Q: What surface does this 64-residue minibinder cover on its target, a transporter-associated domain-containing protein from Sphingobacterium sp. dk4302?

The target, possibly just one domain of that protein, is: MYFDDVQIRQREDGSYVIDGSYQLDDFIELFKINLTEDDEDEIGNLTTVAGLVFLLLDHIPEEGEQVVYKNLEFEVLDMDGHRIDKLIVNVQNESSDETANID

The starting binder is: QTAEEELQELLEEIEESGDDEAREWIEAAMANFFDAIEEKSEEQREKIYALILKLLRRYLRRKQ

The two are predicted to dock like this:
Amino acid sequence: MYFDDVQIRQREDGSYVIDGSYQLDDFIELFKINLTEDDEDEIGNLTTVAGLVFLLLDHIPEEGEQVVYKNLEFEVLDMDGHRIDKLIVNVQNESSDETANID
Amino acid sequence: QTAEEELQELLEEIEESGDDEAREWIEAAMANFFDAIEEKSEEQREKIYALILKLLRRYLRRKQ
Repeated sequence: MYFDDVQIRQREDGSYVIDGSYQLDDFIELFKINLTEDDEDEIGNLTTVAGLVFLLLDHIPEEGEQVVYKNLEFEVLDMDGHRIDKLIVNVQNESSDETANID
Repeated sequence: QTAEEELQELLEEIEESGDDEAREWIEAAMANFFDAIEEKSEEQREKIYALILKLLRRYLRRKQ
């Protein structure tokens, strides 16, 4: 994937702005999400990232709401009626170690 | 009985009770699970209806 895709764009801080309609299978592959068989049974019939996020939140979201799935944090950026229109995705598996900071 | 049929029965109960919050939740679930982009097979639709039914029952239990 190269930047400036209509449905996904990476921001300067490393987070992604993603259309809720982004295909879930493509999203899983892009972010290398590891799914168990149980995960596949639960989410494998969902089509879009919006569907995944709605499932995880389990209520009608408000803009700014956040939920974590695996190593990813989702934030609802924009709603169109009851549909999740845009999301922010942050990858949380980045190292925050300060091991080079020796006293 | 299919998940679609069970969901329809529960929807009828929700409509009769006037539970507007539950109705809005279902509309949101439909909007986010059945994206307008593509038609789904009967098997795929049934699995989504089963998911919606499971989540709706969980939602209704919380309201008790």

A: It covers a largely nonpolar helical patch formed by the target's Gly51, Phe54 and Leu55. Around this lie loops carrying Asn45 to Thr48, Asp58 to Ile60 and His82, and a strand carrying Arg83 and Ile84. The binder meets it mainly with its second and third helices. All structures and binding outcomes here are computed, and none is measured.

Q: The first step is Asn32Gln in the binder. Does it leave the target more firmly bound than the starting design does?

A: No, far less firmly, by prediction. Asn32, in the second helix, lies against the target's Phe54 and Arg83 and hydrogen-bonds to the backbone of His82 and Ile84. With glutamine, the binder cannot be placed reliably. The amide is still there, but an extra methylene probably carries it past backbone partners that have little freedom to follow.

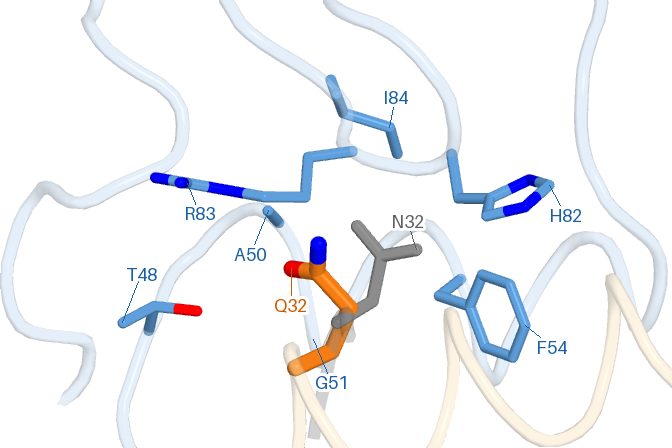
Asn32Gln near the target's Phe54, His82, Arg83 and Ile84, with the old side chain gray, the new one orange and target residues blue. In every panel, a dashed line is a polar contact in that particular model; the discussion ignores those that don't recur across predictions.

Q: Rate Ala28Leu/Leu55Val: helps, hurts or neutral?

A: It hurts badly in the prediction. The binder's Ala28 nestles among the target's Phe54, Ile60 and His82, while its Leu55, in the third helix, meets the target's own Leu55. The variant has no dependable binding arrangement. Leucine may crowd the space at 28, or the shorter valine may fall away from its partner, but the two effects cannot be separated.

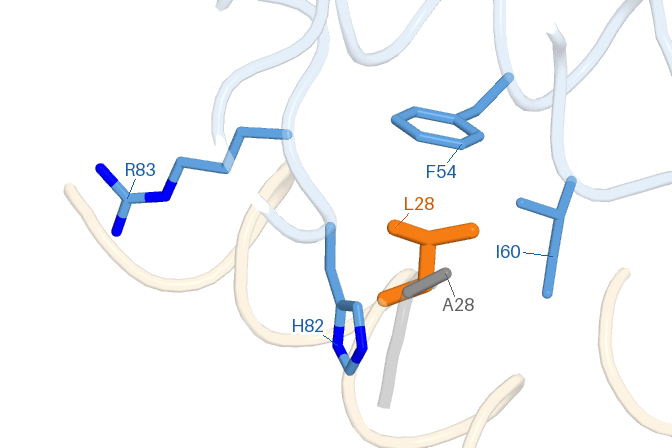
Ala28Leu beside the target's Phe54, Ile60, His82 and Arg83.

Q: Would Trp25Leu/Ala29Ile hurt the binder's grip?

A: No, predicted binding holds about steady, so the starting design remains the running best. Both positions are in the second helix, facing the target's Phe54. Leu25 keeps that contact but loses tryptophan's reach to His59, and Ile29 touches Phe54 as alanine does. The binder's Lys40, Gln44 and Ile48 also pick up contacts with the target's Asn45. Gains and losses may cancel, and tryptophan is apparently dispensable in this combination.

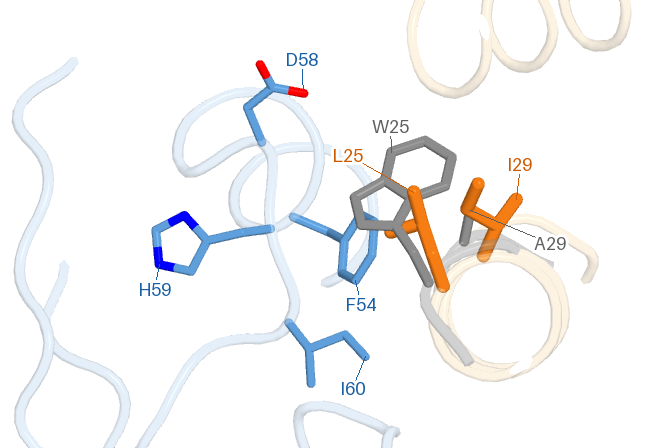
Trp25Leu/Ala29Ile with the target's Phe54, Asp58, His59 and Ile60.

Q: Judge Ala28Asn/Arg62Lys: does binding drop?

A: Yes, it is predicted to drop steeply, leaving no trustworthy picture of the complex. Asparagine puts a larger, polar group where Ala28 meets the target's Phe54, Ile60 and His82. The binder's Arg62, in the third helix, forms a salt bridge with the target's Asp58. Lysine keeps the charge needed for that, which makes position 28 the likelier culprit, though this is unproven.

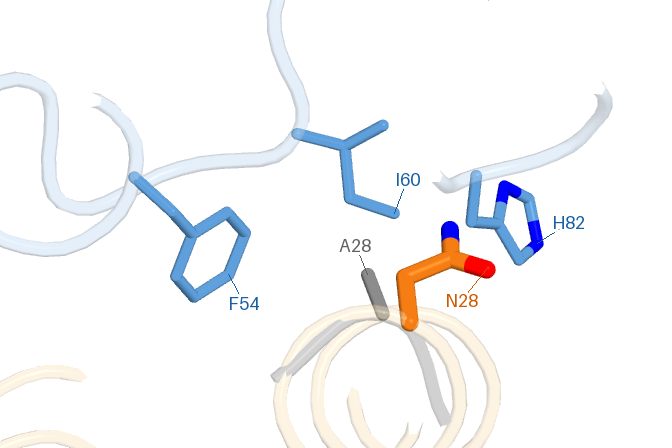
Ala28Asn overlaid on the earlier design's pose, by the target's Phe54, Ile60 and His82.

Q: Does Asn32Phe hold the target more firmly than the running best?

A: No, the modelled hold is much weaker, and the binder's placement becomes uncertain. A ring could in principle stack with the target's Phe54, but it cannot replace asparagine's hydrogen bonds to the backbone of His82 and Ile84. Together with the glutamine result, this suggests that the site needs both polarity and a short reach.

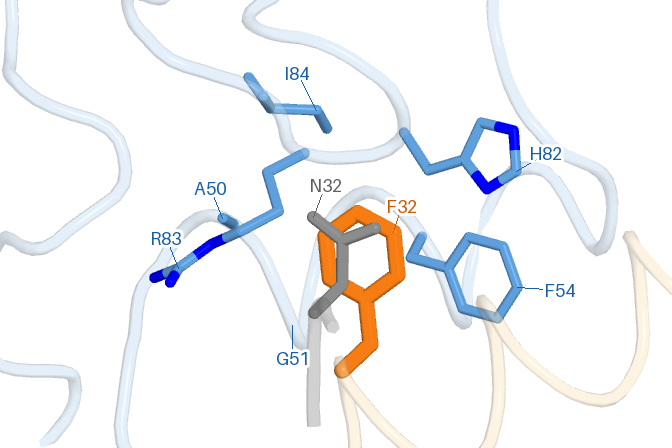
Asn32Phe among the target's Gly51, Phe54, His82, Arg83 and Ile84.

Q: Is Asp35Gly helpful, harmful or neutral?

A: Neutral by prediction, and it is not kept. Asp35, in the binder's loop after the second helix, rests against the target's Thr48. Glycine gives up that contact, while a backbone hydrogen bond appears between the binder's Asn32 and the target's Gly51. Either the Thr48 contact is worth little or the new bond makes up for it.

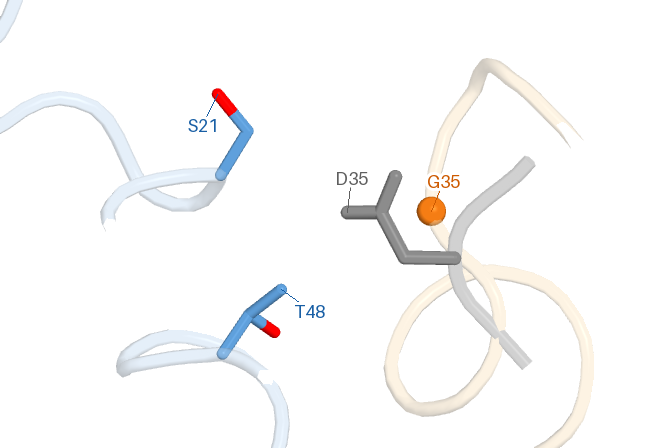
Asp35Gly near the target's Ser21 and Thr48.

Q: Would Glu9Arg weaken the grip?

A: No, it is predicted to improve it, and this becomes the running best. Position 9 is in the first helix, and neither side chain has a lasting contact with the target. Elsewhere, the binder's Lys40 settles against the target's Thr47, and Arg62 loses its salt bridge to Asp58. These shifts do not clearly explain the gain. Both proteins are rich in acidic residues, so the charge reversal might ease repulsion between them or within the binder.

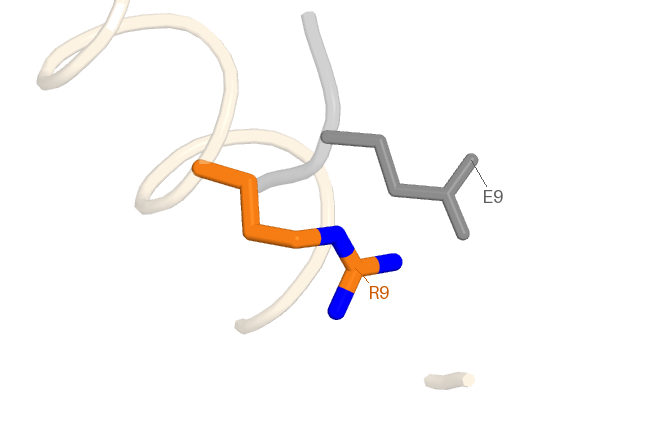
Glu9Arg, with no target residue near enough to be drawn.

Q: With Arg9 carried forward, does binding drop with Ala28Arg/Ala31Glu?

A: Yes, the predicted loss is large, and no convincing complex emerges. Arginine brings a long, charged chain into Ala28's spot among the target's Phe54, Ile60 and His82. Ala31, a turn along the helix, only grazes the target's Arg83. Glutamate could conceivably pair with that arginine, but any such benefit fails to rescue the variant. Crowding at 28 is plausible, although both edits may contribute.

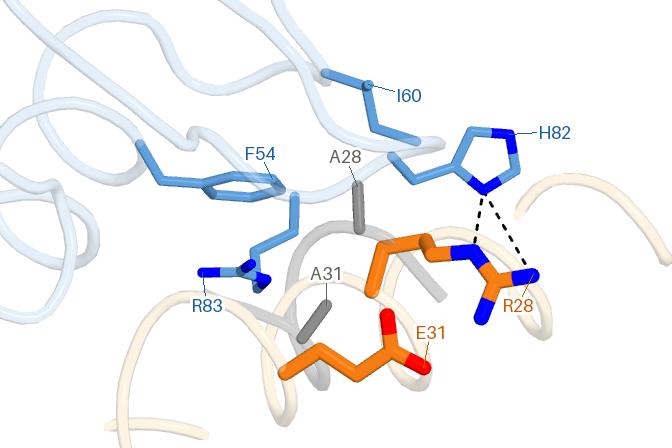
Ala28Arg/Ala31Glu facing the target's Phe54, Ile60, His82 and Arg83.

Q: Does Glu21Tyr/Ala28Glu bind more firmly than the running best?

A: No, it is expected to bind far less firmly, with its position on the target unresolved. The binder's Glu21, early in the second helix, has no persistent target contact to lose. Suspicion therefore falls on Glu28, which would push a carboxylate toward the target's nonpolar Phe54 and Ile60, where shedding water is costly. An effect of the tyrosine cannot be excluded.

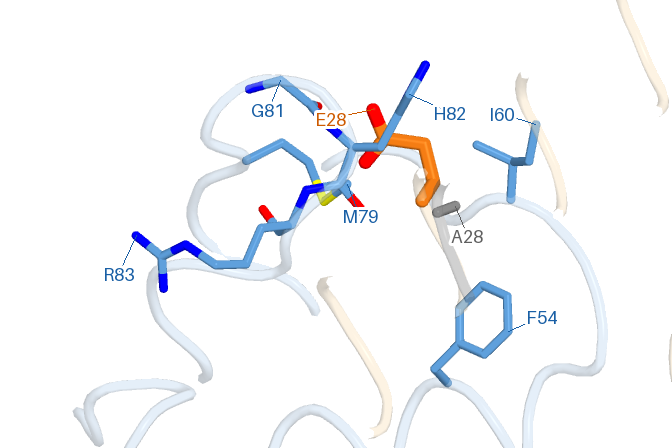
Ala28Glu overlaid on the earlier design's pose, near the target's Phe54, Ile60, His82 and Arg83.

Q: How does Glu27Trp/Asn32Asp rate: helps, hurts or neutral?

A: It hurts greatly in the prediction, again without a reliable complex. The binder's Glu27 merely brushes the target's His82, whereas Asn32 bonds to the backbone of His82 and Ile84. Aspartate has almost asparagine's shape, but its side chain cannot donate a hydrogen bond and would repel backbone carbonyls. That could explain the loss, though the bulky tryptophan may share the blame.

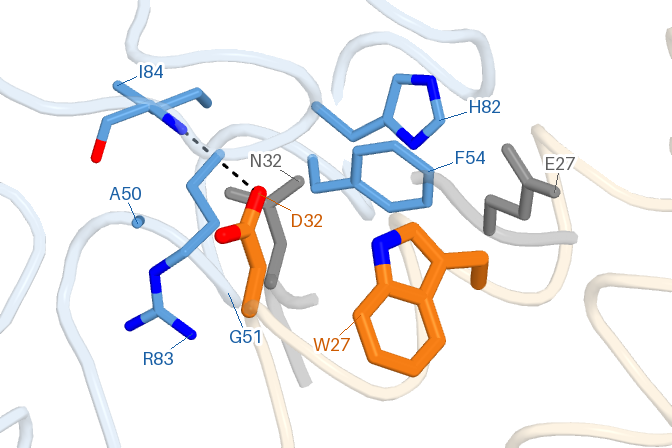
Glu27Trp/Asn32Asp with the target's Gly51, Phe54, His82, Arg83 and Ile84.

Q: Would Glu27Phe/Ala28Met hurt the grip?

A: Yes, predicted binding weakens, although the binder still docks. Phe27 lies more fully against the target's His82 than glutamate does, and Met28 keeps alanine's partners while reaching Pro61 too. The binder's Glu24 and Ala31 gain contacts with His82, and Arg62 regains its salt bridge. More contact is therefore no guarantee of a better design. Flexible methionine may squeeze into position 28 at some cost, but its effect is not separated from the phenylalanine's.

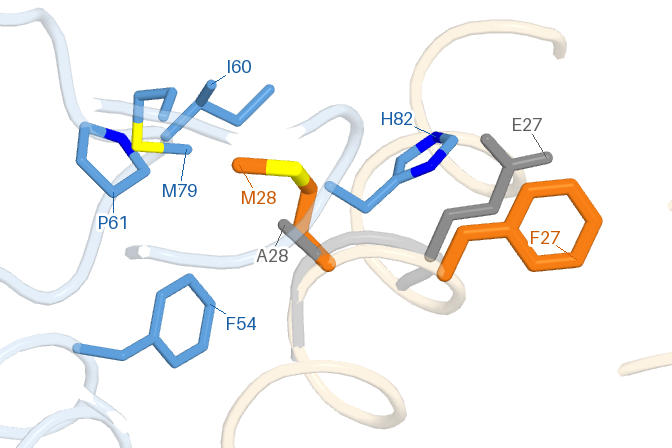
Glu27Phe/Ala28Met beside the target's Phe54, Ile60, Pro61 and His82.

Q: Judge Glu24Asp/Ala31Phe: does binding fall?

A: Yes, it falls in the prediction. In the second helix, Asp24 touches the target's His82 just as Glu24 does, and Phe31 only skims His82 and Arg83, adding little to alanine's light contact with Arg83. The contacts offer no clear cause. Both new residues favor helices less than those they replace, which may matter.

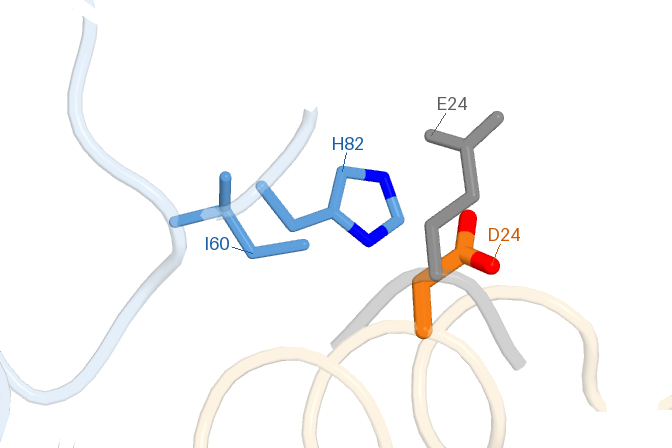
Glu24Asp near the target's Ile60 and His82.

Q: Does Arg58Met leave the target more firmly bound?

A: No, less firmly, as modelled. The binder's Arg58, in the third helix, forms a salt bridge with the target's Asp58. Uncharged methionine finds no lasting partner. The binder's Arg62 takes up a salt bridge and a backbone hydrogen bond with Asp58, but this apparently does not replace the positive charge at 58.

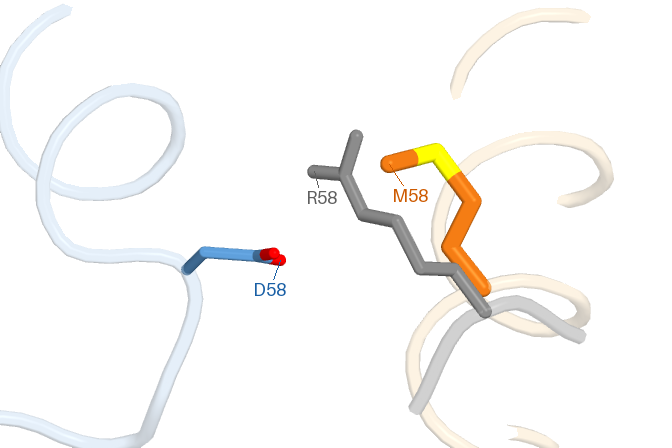
Arg58Met opposite the target's Asp58.

Q: Rate Trp25Phe: helps, hurts or neutral?

A: It helps, by prediction, and becomes the running best. Phenylalanine keeps tryptophan's contacts with the target's Phe54 and His59. The binder's Arg62 gains a salt bridge and a backbone hydrogen bond with Asp58, while Lys40 no longer leans on Thr47. The smaller ring may fit more comfortably while still reaching His59, which leucine misses in the earlier paired edit.

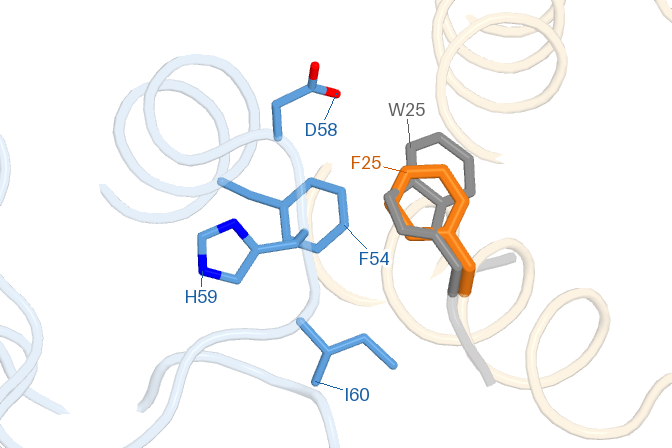
Trp25Phe with the target's Phe54, Asp58, His59 and Ile60.

Q: With Arg9 and Phe25 in place, would Glu24Gln weaken the grip?

A: No, predicted binding stays about level, and the edit is not kept. The binder's Glu24 rests against the target's His82, while glutamine makes only glancing contact with His82 and Ile60. The negative charge at this edge position seems to matter little.

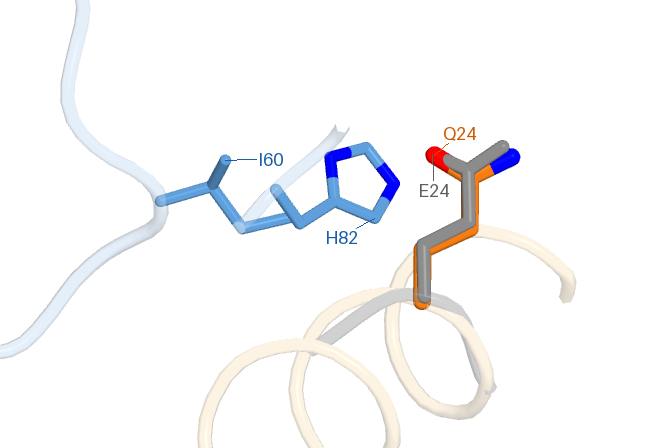
Glu24Gln beside the target's Ile60 and His82.

Q: Does binding drop with Ala22Thr/Leu55Met?

A: No, it is predicted to climb, making this the running best. Position 22, in the second helix, stays clear of the target with either side chain. The binder's Met55 keeps leucine's contact with the target's Leu55 and extends to Phe54, while Phe25 now also touches Asp58. Methionine's longer, flexible chain plausibly covers the nonpolar patch better, though Thr22 could contribute indirectly.

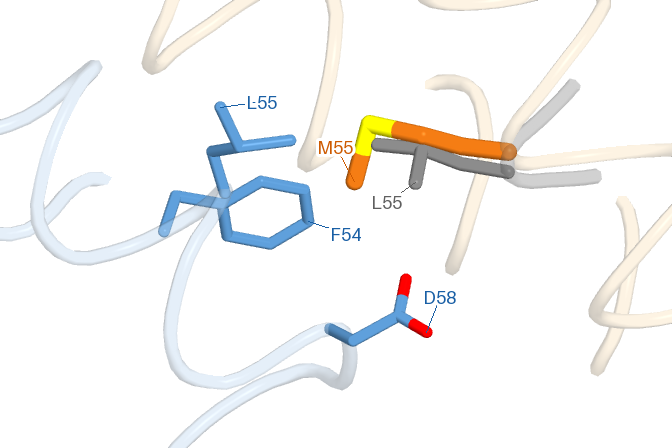
Leu55Met against the target's Phe54, Leu55 and Asp58.

Q: Which design is best overall?

A: The one carrying Glu9Arg/Ala22Thr/Trp25Phe/Leu55Met. It is predicted to bind far better than the start, and its interface is modelled with confidence.

Its sequence is: QTAEEELQRLLEEIEESGDDETREFIEAAMANFFDAIEEKSEEQREKIYALILKMLRRYLRRKQ

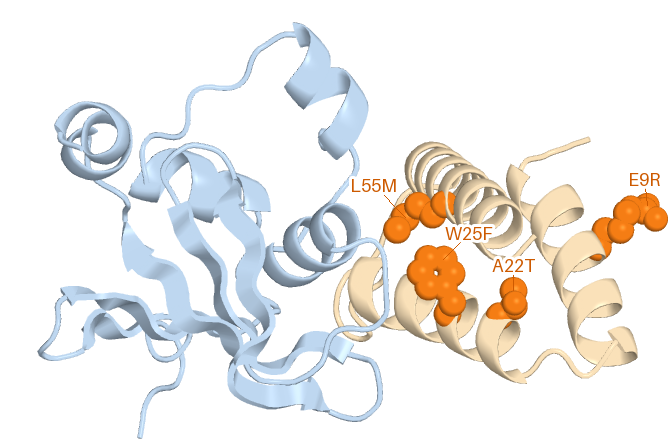
The whole final complex, with the target pale blue, the binder pale orange and side chains that differ from the start shown as orange spheres.

Q: What does this target want from a binder?

A: The predictions favor nonpolar cover over the target's Phe54 and Leu55. The binder supplies it with Phe25, Ala28, Ala29, Phe33, Leu51 and Met55, although Phe33 and Leu51 are never varied. Phenylalanine does better than tryptophan at 25, and methionine at 55 is favored alongside Thr22.

Among polar contacts, they favor asparagine at 32, sized to bond with the backbone of the target's His82 and Ile84, and arginine at 58 opposite the target's Asp58, with Arg62 in support. Away from the interface, arginine is preferred to glutamate at 9, for uncertain reasons.

They argue against replacing Asn32, removing the charge at 58 or enlarging Ala28. Every variant with a larger residue at 28 does worse, though each carries a second edit. Variants with large rings at 27 or 31 also lose ground, again in pairs, so the predictions favor leaving the face against His82 and Arg83 free of added bulk.